Interviewer: The target is an ADP-ribosyl-(dinitrogen reductase) hydrolase from Enterobacterales: MTIVISKEIEEKLRTKHQVTNKEVYECLANCKGNLLIDNREQHRTNPPTNWIIAETNRRRELKVCFMIIDGDIHIKSAFEPNEKEQKIYAQHGKKTT

The starting design is a 93-residue minibinder: SFEELEREIERLIREFYRELVREERRQERKRRPPPGDYYVAPAYALGMFRLVVLSVLLRAAAEAGDREAYRRLARELREVRREFREVVRRARQ

The predicted pose of the binder on its target:
């Protein structure tokens, strides 16, 4: 079982969002909250798309989107979240303990 | 040993994945998705996520010879294992 970042996804993240694989791994490792499922009608997927907001080791905040397929984590996107996404994760995704 | 920890991690990931699939089937039988645009994933998904991430970090620490990181990650993994039994227990109530 592993974390999968395809060559296509790696290239998209680097060129479109200026996000490296290292930053993605750091966010996954630094995640302290829950996983949220994106259930919006036009965005709904099978298997479901999970997302988190977490910081890199240099305190860059990223939204990371992934699917769980056959016990592997498949990265689909990562980018700096907007204010609306930050509020949604703060409201639903952060642990209160 | 490292090999014993890796086998345990893989076993636990398979258990969490099976429980996640069962949970998804239960929700499908209800004929309705959970309400709202966003909702918290099942506890099995979070548990599996943590185990996969820790497994990757543990392998990297072992390959780099980073013994302090290895020991820290091995302790975290034992704690997640303990939590897994609690998660399953609560879900079966």

How does it sit on the target?

Designer: Every structure and outcome here is computed, with no laboratory measurement behind it. The binder's second helix covers a hydrophobic patch that includes target L28, L35, F66 and I73. Its first helix lies against target M1, I68 and the D70–G71 loop. Binder residues 36 to 41, which include a short strand, form backbone hydrogen bonds along target L35 to R40.

Interviewer: Take that as the parent sequence. Binder F49 nestles among target L28, C31, L35, F66 and I73. What is the impact of F49N on binding strength?

Designer: Predicted binding strength decreases sharply. The design cannot be placed reliably, so its contacts are unknown. A small polar amide is probably a poor filling for this greasy pocket.

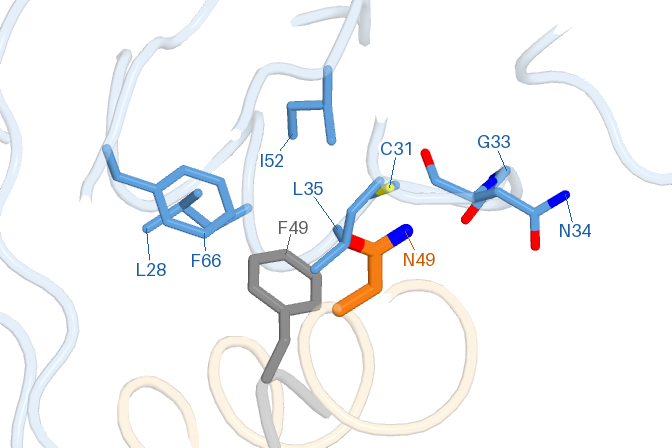
F49N laid onto the parent's pose near target L28, C31, L35 and F66, with the old side chain gray, the new one orange and target residues blue. In every panel, a dashed line is a polar contact in that particular model; only those that persist from model to model count as bonds in the text.

Interviewer: Binder V52 touches target M1, T2 and I73. Is V52A a gain-of-affinity substitution?

Designer: No, it reduces predicted affinity. Alanine reaches target M1 and I73 but misses T2. Binder L57 gains contact with target A29, while binder L20 leaves target I68 and binder Y17 loses its hydrogen bond to the target D70 backbone. Valine's bulk may help seat the helices.

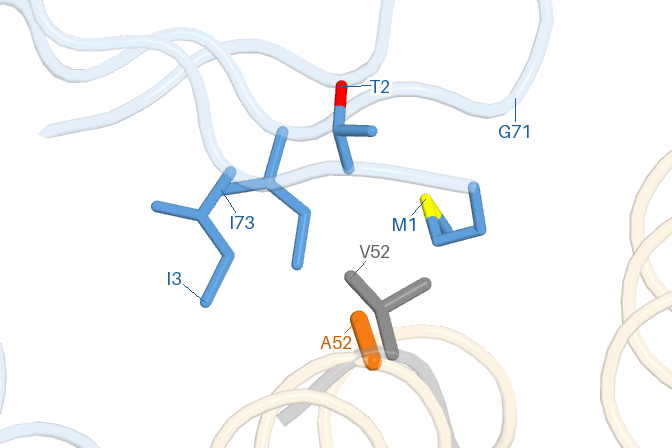
V52A beside target M1, T2 and I73.

Interviewer: Binder L20, in the first helix, rests against target I68. How does L20A change affinity?

Designer: It is predicted to lower it. Alanine has no lasting target contact, and binder Y17 loses target I68, G71 and its hydrogen bond to D70, although binder L57 picks up target A29. Leucine seems to support its neighbor's contacts as well as its own.

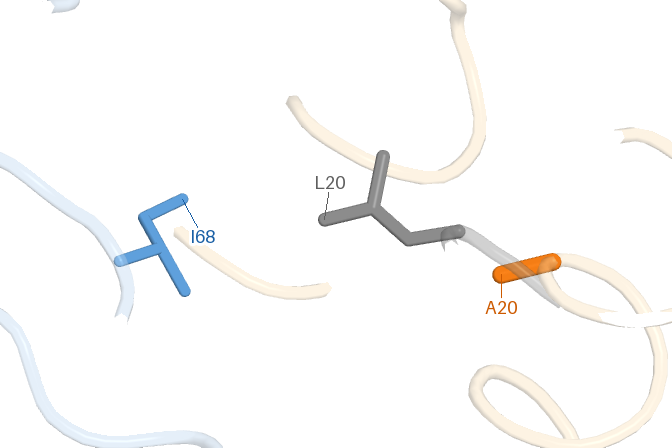
L20A with target I68.

Interviewer: Back in the pocket around binder F49, what does F49M do to binding strength?

Designer: Computed binding strength increases, and this becomes the parent sequence. Methionine meets the same target residues, L28, C31, L35, F66 and I73, while binder V52 loses target M1. Those contacts don't explain the gain, but a flexible hydrophobic chain may fit more comfortably than a rigid ring.

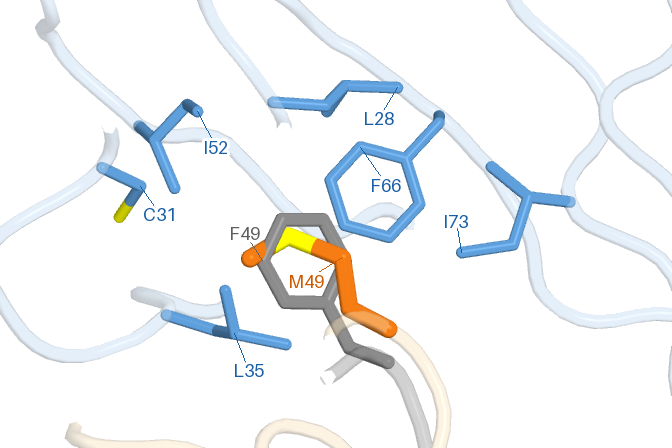
F49M among target L28, C31, L35, F66 and I73.

Interviewer: Binder I13, in the first helix, touches target M1. Does I13Y gain affinity?

Designer: No, modelled affinity falls. Tyrosine keeps target M1 and reaches G71, hydrogen bonding to its backbone, and binder V52 regains target M1. However, binder Y17 loses target I68 and its bond to D70, and binder M48 loses target G71. The larger ring may crowd its neighbors off that loop.

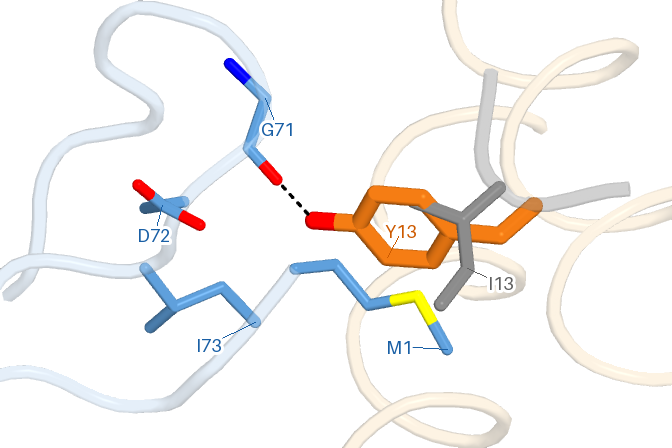
I13Y near target M1, G71, D72 and I73.

Interviewer: Binder P42, in the loop after the strand, only grazes target I37. How does P42K change affinity?

Designer: It is expected to lower it greatly, and no dependable bound arrangement emerges. So slight a contact hardly accounts for that. Proline restricts the backbone and may hold the turn between the strand and the second helix, or lysine's charge may be unwelcome here.

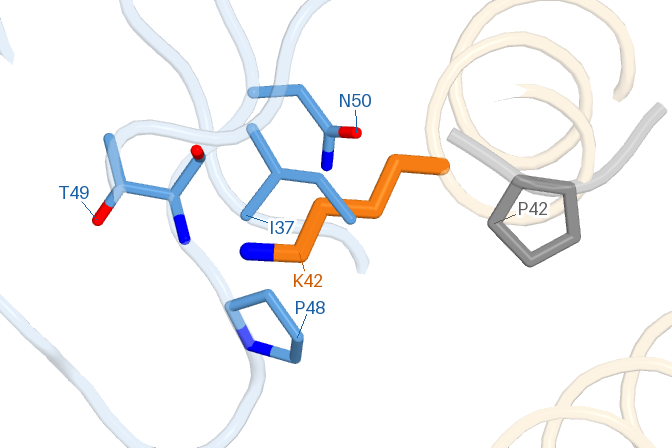
P42K laid onto the parent's pose near target I37, P48, T49 and N50.

Interviewer: Binder P35 is another loop proline, with no persistent target contact. What is the impact of P35E?

Designer: Predicted binding strength is essentially unaffected, so the parent sequence keeps proline. Glutamate finds no stable partner either. This part of the loop apparently can do without proline's stiffness.

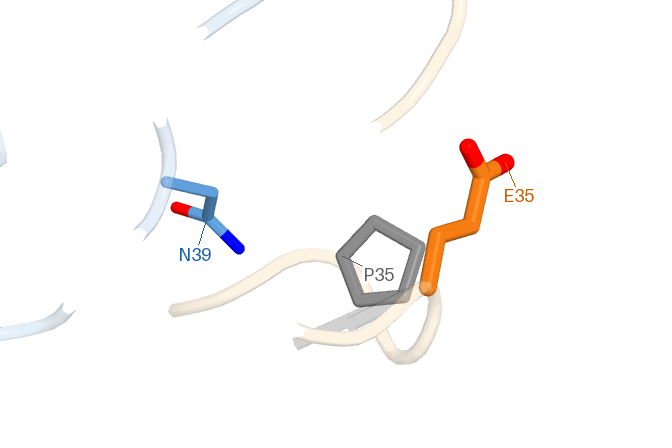
P35E near target N39.

Interviewer: Return to binder L20, against target I68. Is L20E a gain-of-affinity substitution?

Designer: No, predicted affinity drops steeply. Glutamate makes no lasting contact. Binder Y17 loses target I68, binder M48 loses target G71, and binder R59 loses a hydrogen bond it makes to the target M1 backbone in the parent. The backbone of binder P35 does gain a bond to target N39. As with alanine, a hydrophobic contact is gone, and putting a charge beside isoleucine probably adds a penalty.

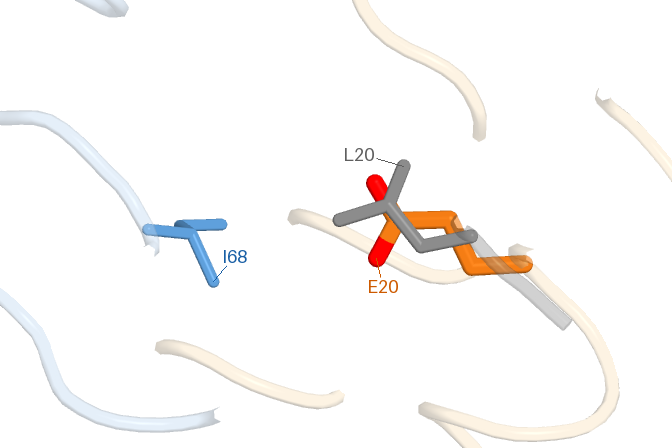
L20E with target I68.

Interviewer: Binder R75, in the third helix, has no regular contact with the target. How does R75A change affinity?

Designer: The prediction leaves it about unchanged, and the substitution is not kept. Alanine is also out of reach, so this side chain likely matters little to the interface.

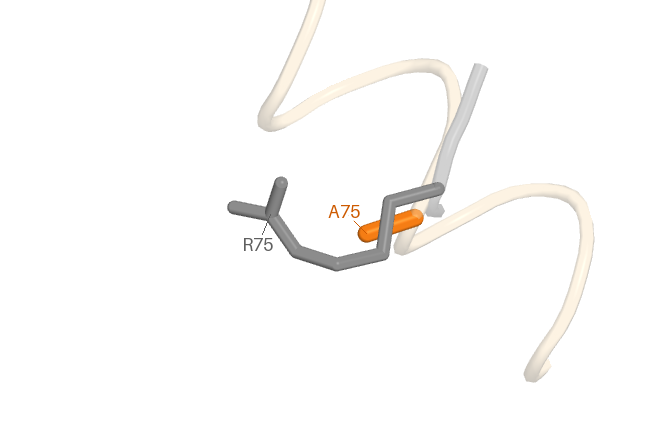
R75A, with no target residue close enough to draw.

Interviewer: Binder M48, in the second helix, lies against target I68 and G71. What does M48Q do to binding strength?

Designer: Modelled binding strength decreases. Glutamine retains target I68 and hydrogen bonds to the G71 backbone. Binder V52 regains target M1, but binder R59 loses its bond to that residue. The new hydrogen bond may not repay the cost of taking an amide out of water.

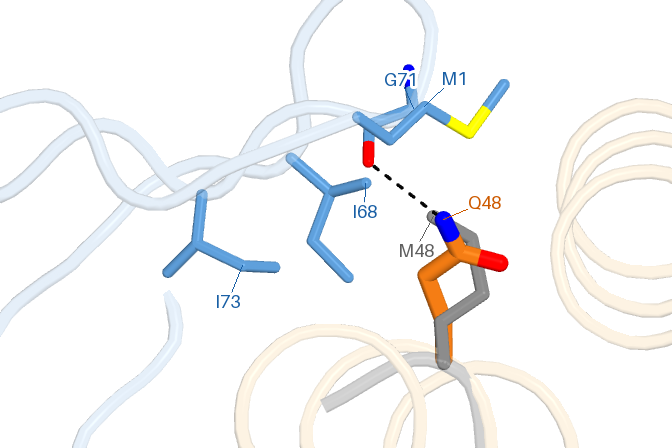
M48Q among target M1, I68, G71 and I73.

Interviewer: Binder V87, in the third helix, makes no sustained target contact. Does V87A gain affinity?

Designer: No, computed affinity is about the same, and valine stays. Alanine doesn't engage the target either, and the helix seems to tolerate the smaller residue.

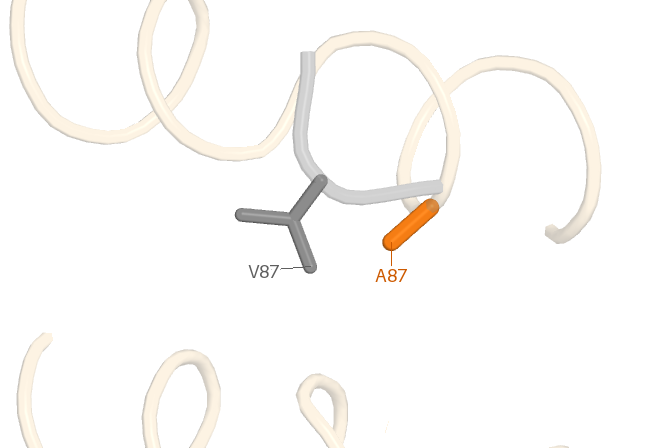
V87A, with the old binder laid onto the new pose and no target residue near enough to draw.

Interviewer: Binder E83, in the same helix, forms a salt bridge with target K95. How does E83Q change affinity?

Designer: It is predicted to leave it much as it is, so the parent sequence stands. Glutamine loses the bridge and makes nothing steady in its place. If the charge pair is exposed to water, it may be worth little.

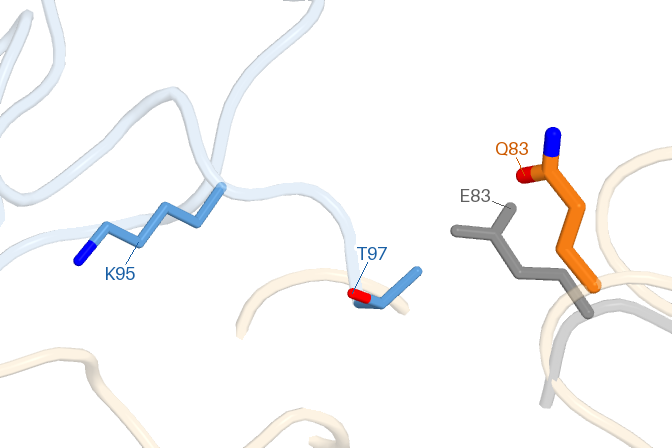
E83Q near target K95 and T97.

Interviewer: Binder V56, in the second helix, touches target I3. What is the impact of V56I?

Designer: Predicted binding strength decreases. Isoleucine still meets target I3, but the hydrogen bond from binder R59 to target M1 disappears. The extra carbon may nudge the target's N-terminus out of position.

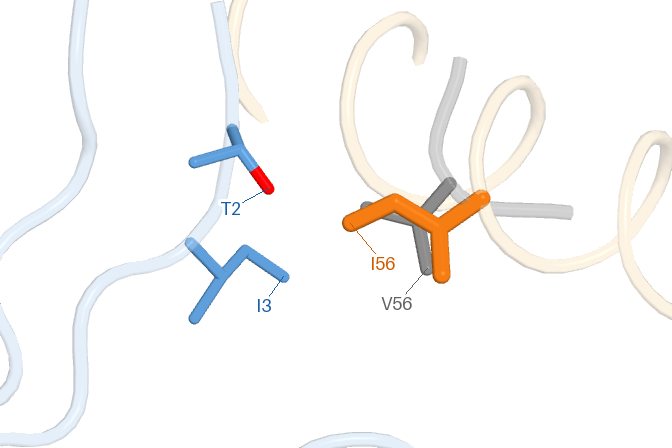
V56I beside target T2 and I3.

Interviewer: Binder E24, in the first helix, just brushes target P48. Is E24K a gain-of-affinity substitution?

Designer: Yes, predicted affinity improves, and E24K joins F49M in the parent sequence. Lysine itself holds no stable target contact. Binder Y17, L51 and V52 all gain contact with target M1, while Y17 gives up target I68 and D70, hydrogen bond included. The benefit looks indirect, perhaps a charge effect on how the helices settle, but the contacts don't establish a cause.

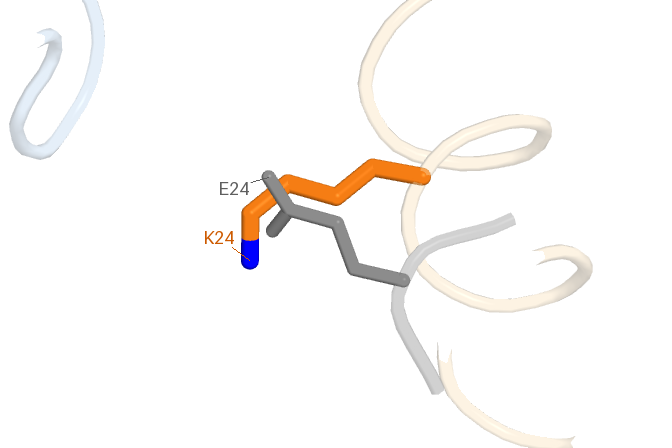
E24K, with the old binder laid onto the new pose and no target residue close enough to draw.

Interviewer: Binder Y38, on the strand, contacts target D38, R40, W51 and I88, and hydrogen bonds to R40. How does Y38H change affinity?

Designer: Expected affinity stays about level, and tyrosine is retained. Histidine touches the same residues, with a hydrogen bond to target W51 in place of R40. Either ring, flat and bearing a polar group, seems to suit this site.

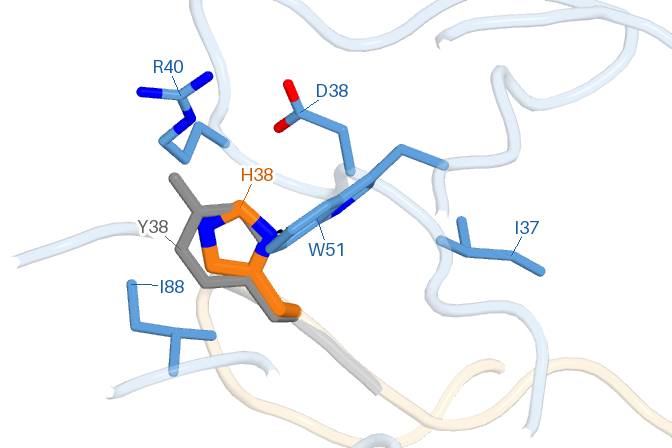
Y38H among target D38, R40, W51 and I88.

Interviewer: Binder Y39 pairs its backbone with target I37 and leans on target I37 and N39. What does Y39R do to binding strength?

Designer: Computed binding strength decreases greatly. Arginine preserves the backbone pairing but loses the packing. Binder Y17 returns to target I68 and D70, and binder Y17, L51 and S55 all lose target M1. The ring probably supplies a broad surface that a flexible, charged chain cannot replace.

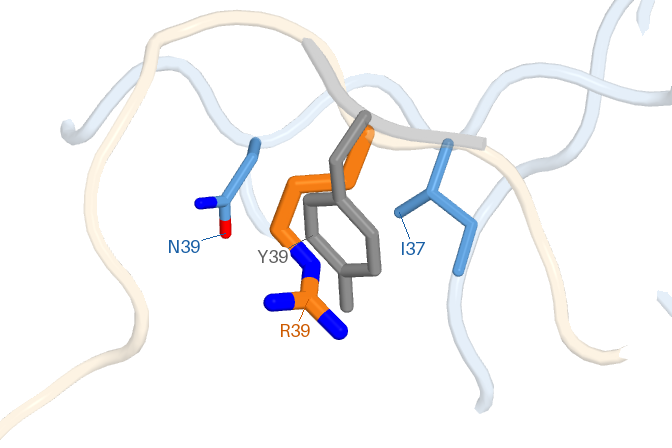
Y39R beside target I37 and N39.

Interviewer: Binder V52 touches target M1, T2 and I73 in this parent sequence. Does V52N gain affinity?

Designer: No, it greatly reduces predicted affinity. Asparagine stays against target M1 and I73 and hydrogen bonds to the backbones of T2 and G71. Yet binder I13 loses target M1, and binder Y39 loses its packing against target I37 and N39. Taken with V52A, this suggests the position needs both bulk and nonpolar character.

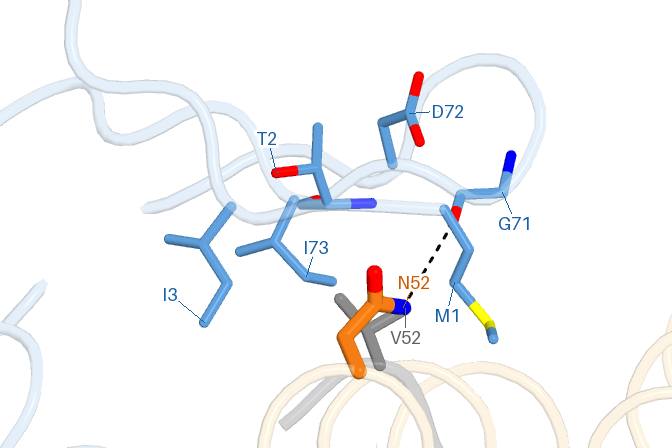
V52N among target M1, T2, G71 and I73.

Interviewer: Which design is best overall?

Designer: F49M+E24K, which is predicted to bind far better than the starting design and has a confidently modelled interface. Its sequence is: SFEELEREIERLIREFYRELVREKRRQERKRRPPPGDYYVAPAYALGMMRLVVLSVLLRAAAEAGDREAYRRLARELREVRREFREVVRRARQ

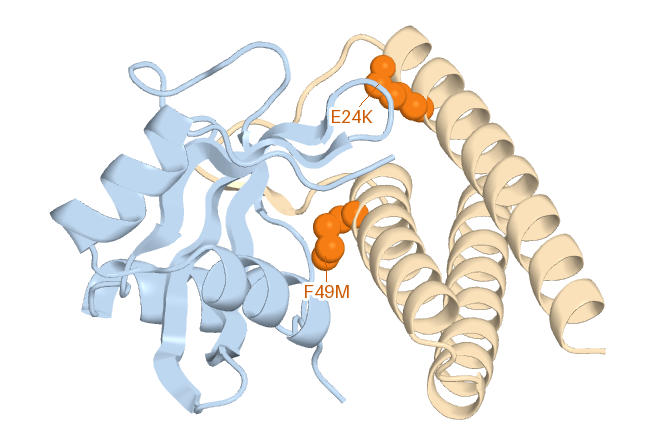
The whole final complex, with the target pale blue, the binder pale orange and the F49M+E24K side chains as orange spheres.

Interviewer: What does this target want from a binder?

Designer: The predictions favor well-fitted hydrophobic side chains along the binder's second helix. Position 49 fills the pocket at target C31, L35, F66 and I73, with methionine preferred over phenylalanine. Methionine at 48 covers target I68, and valines at 52 and 56 suit the target's N-terminus. In the first helix, they favor isoleucine at 13, leucine at 20 and lysine over glutamate at 24.

They also favor a strand paired along target L35 to R40, with tyrosine or histidine at binder 38, tyrosine at 39 and proline following at 42. Binder positions 35, 75, 83 and 87 tolerate the substitutions tried.

They argue against putting an amide or a charge at binder 20, 39, 42, 48, 49 or 52, shrinking 20 or 52, and enlarging 13 or 56. A new hydrogen bond is no assurance of progress: I13Y, M48Q and V52N each bond to the target's backbone, lose contacts elsewhere and are predicted to bind more weakly.